# Designing a minibinder for an XRE family regulator

The target is a DNA-binding transcriptional regulator of the XRE family from Paracoccaceae, possibly a single domain of the protein.

Target sequence: MSLNTLAAGEDELLPADYVNRLLNGENALCVYRDLRGMTQAALAEKAGVNRVTVAEIETGRKQGSVATLRALANALGVSLDDLAD

Starting binder, 93 residues: DVPPIFVDAETARRPGELLRRARRRHPERRLPALSLVFPPDDGGPYRVFEMDADGRSLREREATREEFAAPFTPRRSVRRHLRVLRRARAALQ

This is the structural model for those sequences.
């Protein structure tokens, strides 16, 4: 079984390019959204949040409430801890 | 034993410098274990930059074949390493 093909319930495997972006301090919401191939508008729609809020969180102009970050994490299929700085 | 994360050589150097500085400035602090696997700039075998669980050893060694078989990292390990780096950064304030 390759590292890209994990059984259900195992942790997701991240390609090095995305790991590098996270370690270099890029906003986690932006990195995970890009990993999922989603636009800010598509993510906002799926999460039920305002698109402007997504943009502001990604640029660091807004921290985002716990409820907002949870909705975004659910829409991206990651944990809240993955998005919290 | 801390699962490694895969990064590029430049990314590995910045955390290493940060950790060395944090340890010199605050030798009494314990930092969580960290392990970074990266391809060196010179095209040689993959390297591992690591700190043990007590935060006392910071070393570089050649990666084993198993450590570089695929350049992918579990998301949980990435979160753990980000936490280590955040704590090191805070220690230098």
């Amino acid at each position: 079984m390759s590292l890209n093909t994990l059984a259900a319930g195992e942790d997701e495997l991240l390609p090095a390019d995305y790991v590098n972006r996270l370690l270099n301090g890029e906003n986690a919401l932006c990195v995970y959204r890009d990993l999922r191939g989603m636009t800010q508008a598509a993510l906002a729609e799926k999460a039920g949040v305002n698109r402007v809020t997504v943009a502001e969180i990604e640029t660091g102009r807004k921290q985002g409430s716990v409820a907002t970050l949870r909705a975004l994490a659910n829409a991206l299929g990651v944990s809240l801890d993955d998005l919290a700085d | 034993d801390v699962p490694p994360i895969f990064v590029d050589a430049e990314t590995a150097r910045r955390p290493g410098e940060l950790l060395r500085r944090a340890r010199r400035r605050h030798p009494e602090r314990r930092l969580p274990a960290l392990s970074l696997v990266f391809p060196p700039d010179d095209g040689g075998p993959y390297r591992v930059f690591e700190m043990d669980a007590d935060g006392r050893s910071l070393r570089e060694r050649e990666a084993t074949r198993e450590e570089f078989a695929a350049p992918f990292t579990p998301r949980r390990s990435v979160r753990r390493h980000l936490r280590v780096l955040r704590r090191a950064r805070a220690a230098l304030q």

The site includes a target strand (Leu13 to Pro15), a helical face bearing Val19, Asn20, Leu23 and Asn24, and acidic residues such as Glu12 and Asp82. All structures and binding outcomes here come from computation, not experiment. Each mutant carries replacements in the binder and is compared with the reference, the best design so far.

## Mutant 1

Q: Binder Val7 (loop) and Leu85 (second helix) graze target Leu23, while Phe72 (fourth strand) rests against target Leu13, Leu14 and Pro15. What does V7N+F72M+L85F do?

A: It comes out behind in the prediction, with no reliable placement on the target. Reshaping these hydrophobic side chains may spoil the fit, but none can be singled out.

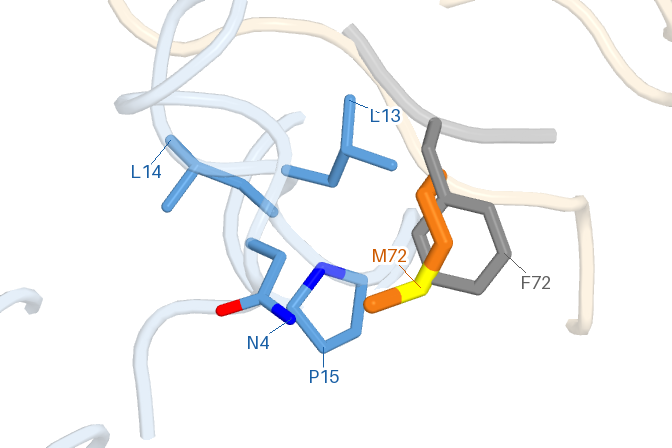
F72M near target Leu13, Leu14 and Pro15, with the old side chain gray, the new one orange and target residues blue. The close-ups each come from a single predicted structure, whose polar contacts are dashed; only those that persist from model to model count as bonds in the text.

## Mutant 2

Q: Binder Arg14 (first helix) brushes target Asn24. In the second helix, Arg75 forms salt bridges with target Glu12 and Asp82, and Arg79 with Asp82. How does R14K+R75L+R79F fare?

A: The modelled interaction gets weaker, and the binding position is uncertain. Removing positive charges from beside an acidic patch is a plausible cause.

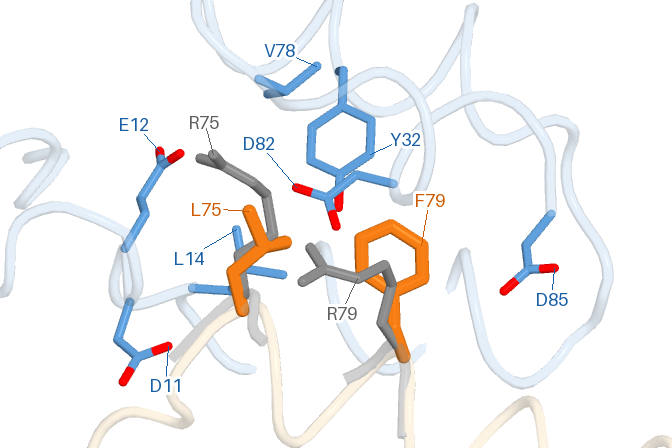
R75L and R79F with target residues including Glu12, Tyr32 and Asp82.

## Mutant 3

Q: Binder loop residue Phe6 lightly touches target Ala16, Val19 and Asn20. Asp8 hydrogen-bonds through its backbone to that Asn20, and Arg14 brushes target Asn24. What follows from F6L+D8L+R14I?

A: The prediction puts it behind and finds no dependable arrangement. Hydrophobic side chains at 8 and 14 may suit the target's asparagines poorly, though the effects are entangled.

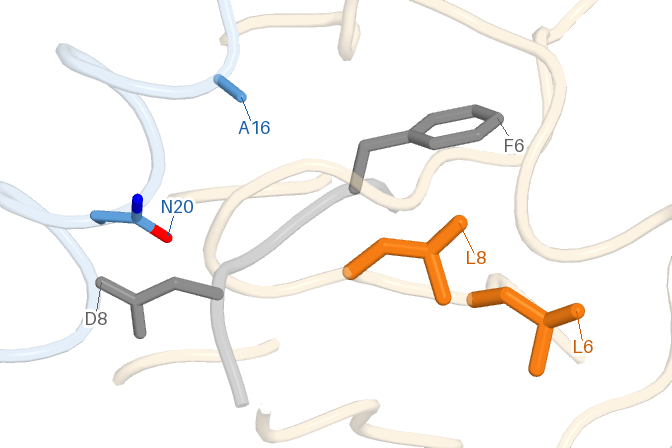
D8L and F6L, laid onto the earlier design's pose, with target Ala16 and Asn20.

## Mutant 4

Q: Binder Phe6 skims target Ala16, Val19 and Asn20, while Arg23 (first helix) has no lasting target contact. What about F6Y+R23L?

A: It comes out ahead in the prediction and becomes the reference. Tyr6 keeps the same light contacts, and binder Leu23 stays off the interface. Binder Asp8 and Thr11 gain hydrogen bonds to target Asn20, suggesting that one or both replacements help seat this region.

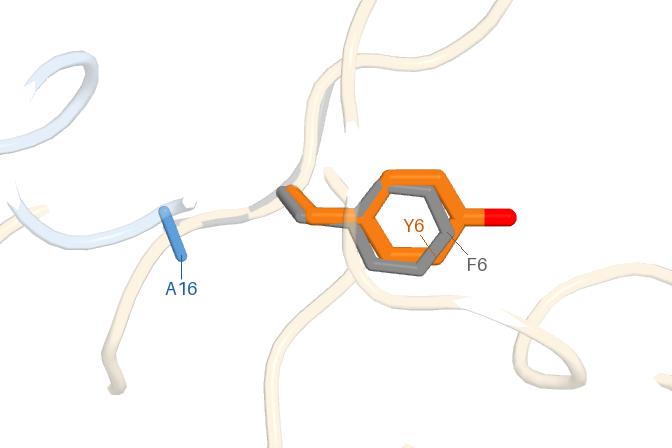
F6Y beside target Ala16.

## Mutant 5

Q: Binder Thr73 (fourth strand) pairs backbone to backbone with target Leu14. Arg79 hydrogen-bonds to target Ser79, contacts Asp81 and forms a salt bridge with Asp82. How does T73Y+R79I compare?

A: The modelled interaction gets weaker. Tyr73 keeps the pairing and reaches target Ala16 and Val19, but Ile79 retains only contact with Asp82. Binder Asp8 and Thr11 lose their hydrogen bonds to target Asn20. The lost polar interactions probably outweigh the added packing.

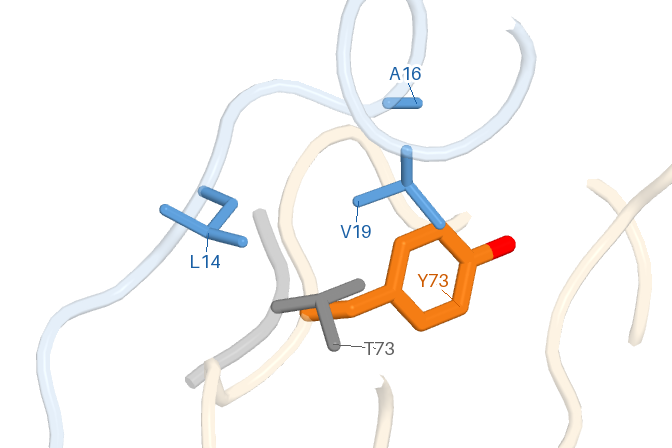
T73Y with target Leu14, Ala16 and Val19.

## Mutant 6

Q: Binder Val7 grazes target Val19, Asn20 and Leu23, and Asp8 now both nestles against and hydrogen-bonds to that Asn20. What happens with V7I+D8F?

A: It falls far behind in the prediction, with no trustworthy binding position. Phenylalanine cannot accept hydrogen bonds as aspartate's side chain does, which may matter, although Ile7 could contribute.

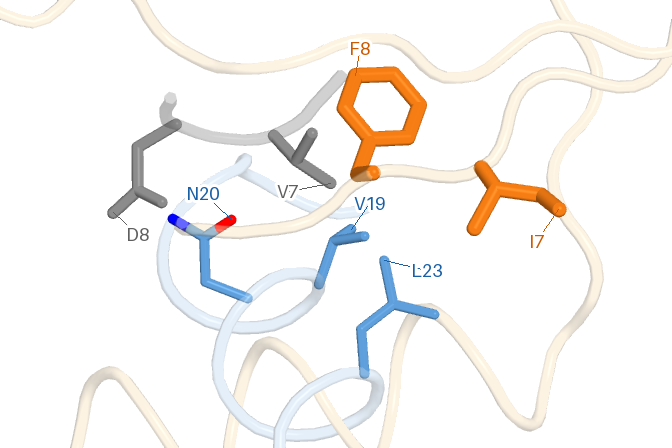
D8F and V7I, laid onto the earlier design's pose, with target Val19, Asn20 and Leu23.

## Mutant 7

Q: Binder Arg14 brushes target Asn24. Arg75 bridges target Glu12 and Asp82 while lying against Leu14, Tyr32 and Val78. What does R14Y+R75L do?

A: This pair comes out behind in the prediction. Tyr14 just reaches target Leu23. Leu75 contacts target Glu10, Leu14 and Tyr32 and bonds to the Glu10 and Glu12 backbones, but the salt bridges vanish. Binder Arg79 also loses its packing with target Asp81 and Asp82. Leucine seems to reproduce only part of arginine's role.

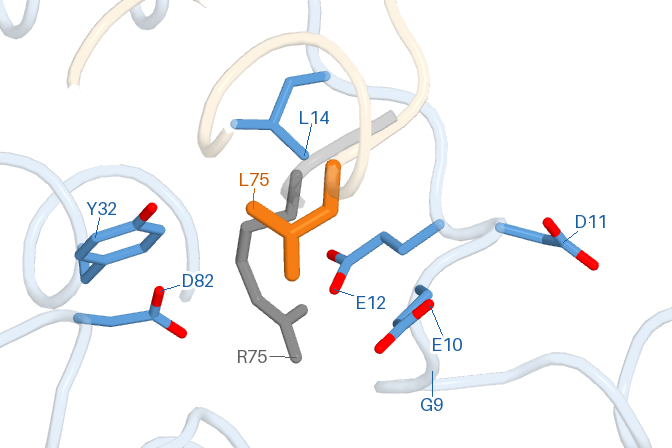
R75L with target residues including Glu10, Glu12, Leu14, Tyr32 and Asp82.

## Mutant 8

Q: Binder Asp8 holds target Asn20 through backbone and side chain. What is the effect of D8L alone?

A: The modelled interaction gets much weaker, and the complex cannot be placed with confidence. This isolates position 8. Leucine is similar in size to aspartate, so the missing carboxylate is the likely reason.

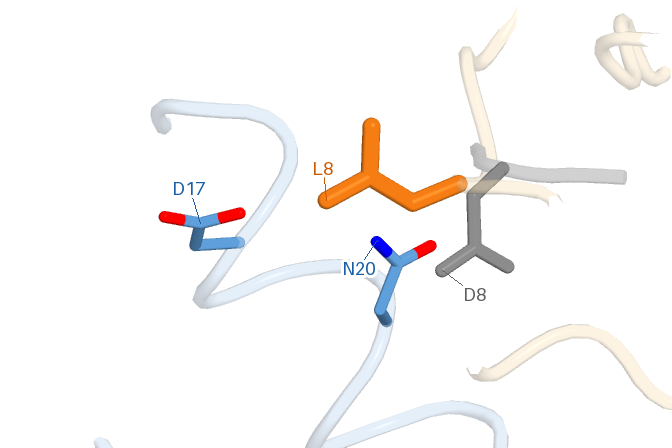
D8L, laid onto the earlier design's pose, with target Asp17 and Asn20.

## Mutant 9

Q: Binder Phe72 lies against target Leu13 and Pro15. How does F72E fare?

A: The prediction is about level, and the reference stays. Glu72 keeps Leu13 but loses Pro15. An aromatic ring appears dispensable here, perhaps because the position is partly exposed to water.

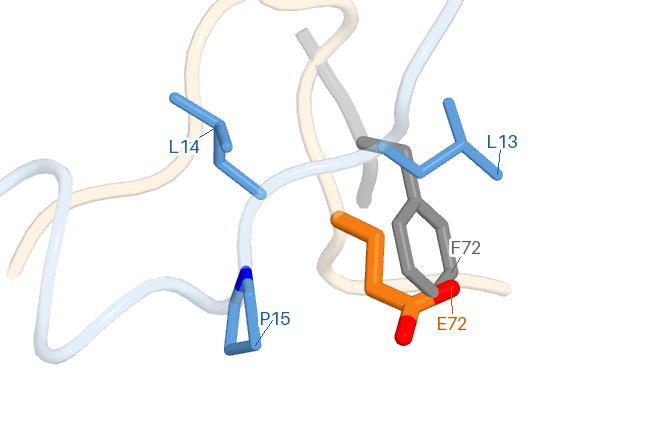
F72E with target Leu13, Leu14 and Pro15.

## Mutant 10

Q: Binder Ala91, near the end of the second helix, makes no persistent target contact. What does A91L do?

A: It comes out far ahead in the prediction and is carried forward. Leu91 also stays clear of the target, yet binder Ile5 and Val7 now press against target Val19, and binder Leu85 against target Leu23. The effect looks indirect, perhaps through firmer packing within the binder.

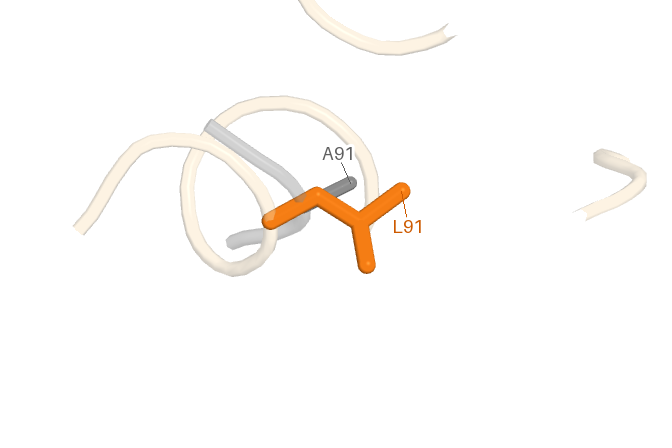
A91L, with no target residue close enough to be drawn.

## Mutant 11

Q: Binder Leu36 (first strand) grazes target Leu23, and Phe72 touches target Leu3, Leu13 and Pro15. Arg75 bridges target Glu12 and Asp82 and bonds to the Glu12 backbone. What about L36F+F72I+R75P?

A: The modelled interaction gets far weaker. Phe36 still grazes target Leu23, Ile72 keeps only Leu13, and Pro75 only Leu14. Binder Thr73 gains target Val19, but binder Leu82 and Leu85 lose target Leu22 and Leu23, respectively. Proline lacks both a charge and a backbone NH, making it the leading suspect.

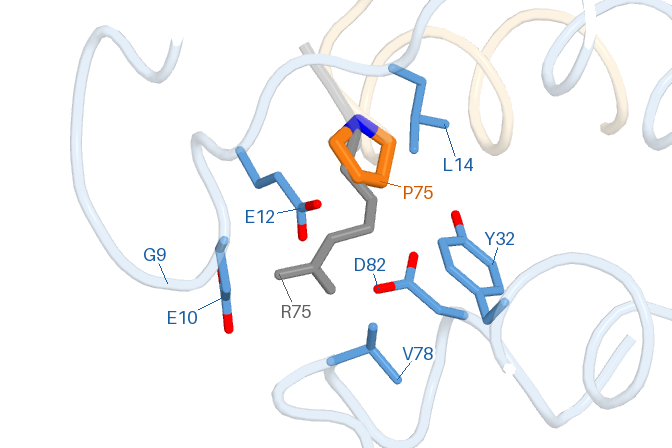
R75P with target residues including Glu12, Leu14, Tyr32 and Asp82.

## Mutant 12

Q: Binder Phe72 again starts against target Leu3, Leu13 and Pro15, and Arg75 between target Glu12 and Asp82. How does F72W+R75L compare?

A: The prediction places it far behind. Trp72 touches only Leu13. Leu75 keeps the backbone bond to Glu12 and contacts target Leu14 and Tyr32, but forms no salt bridges, and binder Arg79 loses target Asp81. Lost charge pairing probably matters, though tryptophan may share responsibility.

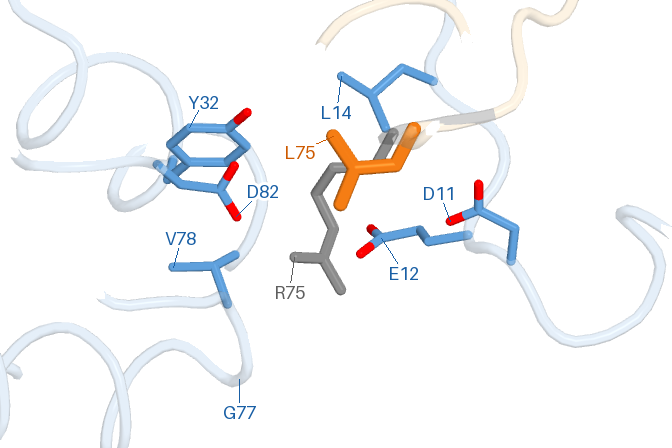
R75L with target residues including Glu12, Leu14, Tyr32 and Asp82.

## Mutant 13

Q: Binder His26 (loop), Leu34 (first strand) and Ser77 (second helix) have no regular contact with the target. What follows from H26N+L34F+S77L?

A: The modelled interaction gets stronger, and this becomes the reference. None of the new residues engages the target. Binder Tyr6 settles against target Ala16, while Ile5 and Val7 lose target Val19 and Phe72 loses target Leu13. These shifts do not explain the gain or reveal which replacement produces it.

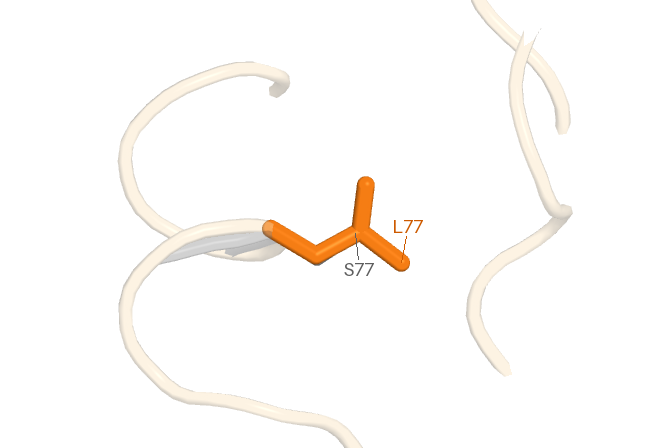
S77L, with no target residue near enough to be shown.

## Mutant 14

Q: Binder Asp8 hydrogen-bonds to target Asn20, Leu36 skims target Leu23, and loop residue Pro71 shares a backbone hydrogen bond with target Ala16. What does D8E+L36I+P71N do?

A: It comes out far behind in the prediction, with its placement unresolved. Glutamate keeps the charge but may be too long, and losing proline may loosen the loop. Neither idea is tested separately.

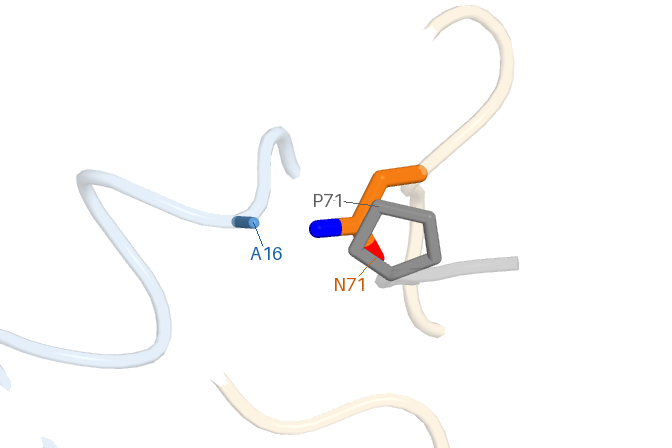
P71N beside target Ala16.

## Mutant 15

Q: Binder Arg14 now hydrogen-bonds to target Asn24, Leu36 lightly touches target Leu23, and Arg86 (second helix) forms a salt bridge with target Asp85. How does R14N+L36V+R86L fare?

A: The modelled interaction gets much weaker, and no convincing complex emerges. Losing the arginines' reach and charge could explain this, as could altered packing around Val36.

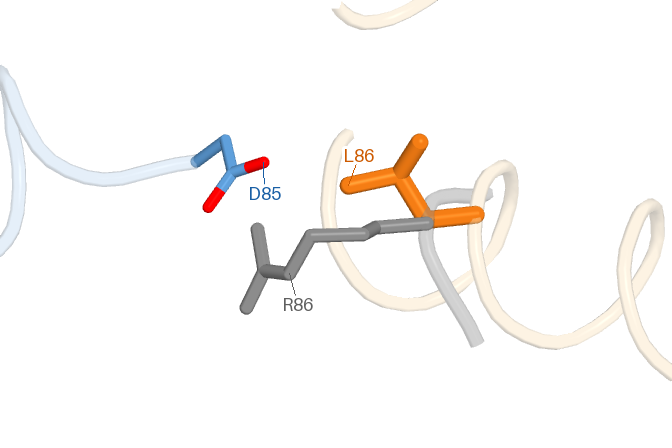
R86L beside target Asp85.

## Mutant 16

Q: Binder Thr73 pairs with the backbone of target Leu14. What happens with T73L alone?

A: It lands far behind in the prediction. Leu73 keeps the pairing and reaches target Val19, while binder Phe72 and Arg76 gain contacts with target Leu13 and Asp11, respectively. However, binder Asp8 loses its whole hold on target Asn20. Its hydrogen bonds also disappear in the Tyr73 mutant, suggesting that bulk at 73 displaces that loop.

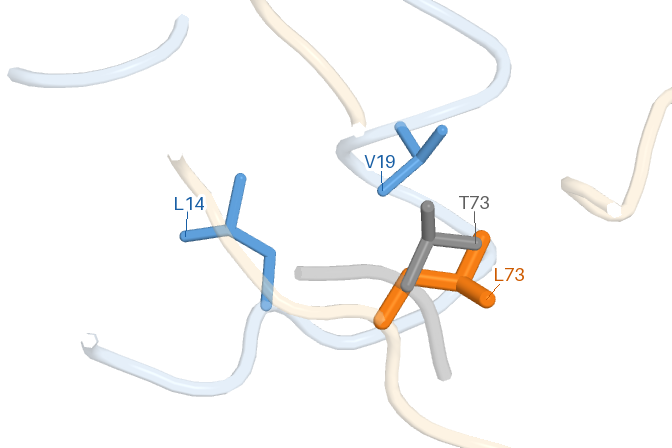
T73L with target Leu14 and Val19.

## The resulting design

Mutant 13 is the overall best, carrying F6Y+R23L+H26N+L34F+S77L+A91L. It comes out far ahead of the start in the prediction, with a confidently modelled interface.

Final sequence: DVPPIYVDAETARRPGELLRRALRRNPERRLPAFSLVFPPDDGGPYRVFEMDADGRSLREREATREEFAAPFTPRRLVRRHLRVLRRARALLQ

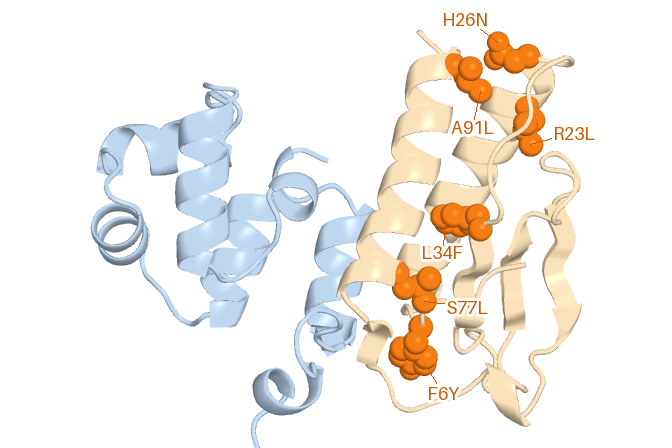
The whole final complex, with the target pale blue, the binder pale orange and side chains that differ from the start as orange spheres.

## What this target wants from a binder

The predictions favor aspartate at binder position 8, hydrogen-bonding to target Asn20, with Thr11 and Arg14 providing polar partners for target Asn24. They favor a small residue such as threonine at 73, within a stretch whose backbone pairs with target Glu12, Leu14 and Ala16. Binder Arg75, Arg76, Arg79 and Arg86 complement the target's acidic side chains, although no mutant tests an arginine alone. Hydrophobic binder residues Ile5, Val78 and Leu82 together cover target Leu14, Val19, Leu22 and Leu23.

The predictions disfavor hydrophobic side chains at 8, added bulk at 73, and combinations that remove the interface arginines, while position 72 tolerates glutamate. The predicted gains come from replacements at the edge of the interface or away from it, most clearly leucine at 91, with the polar anchors left in place.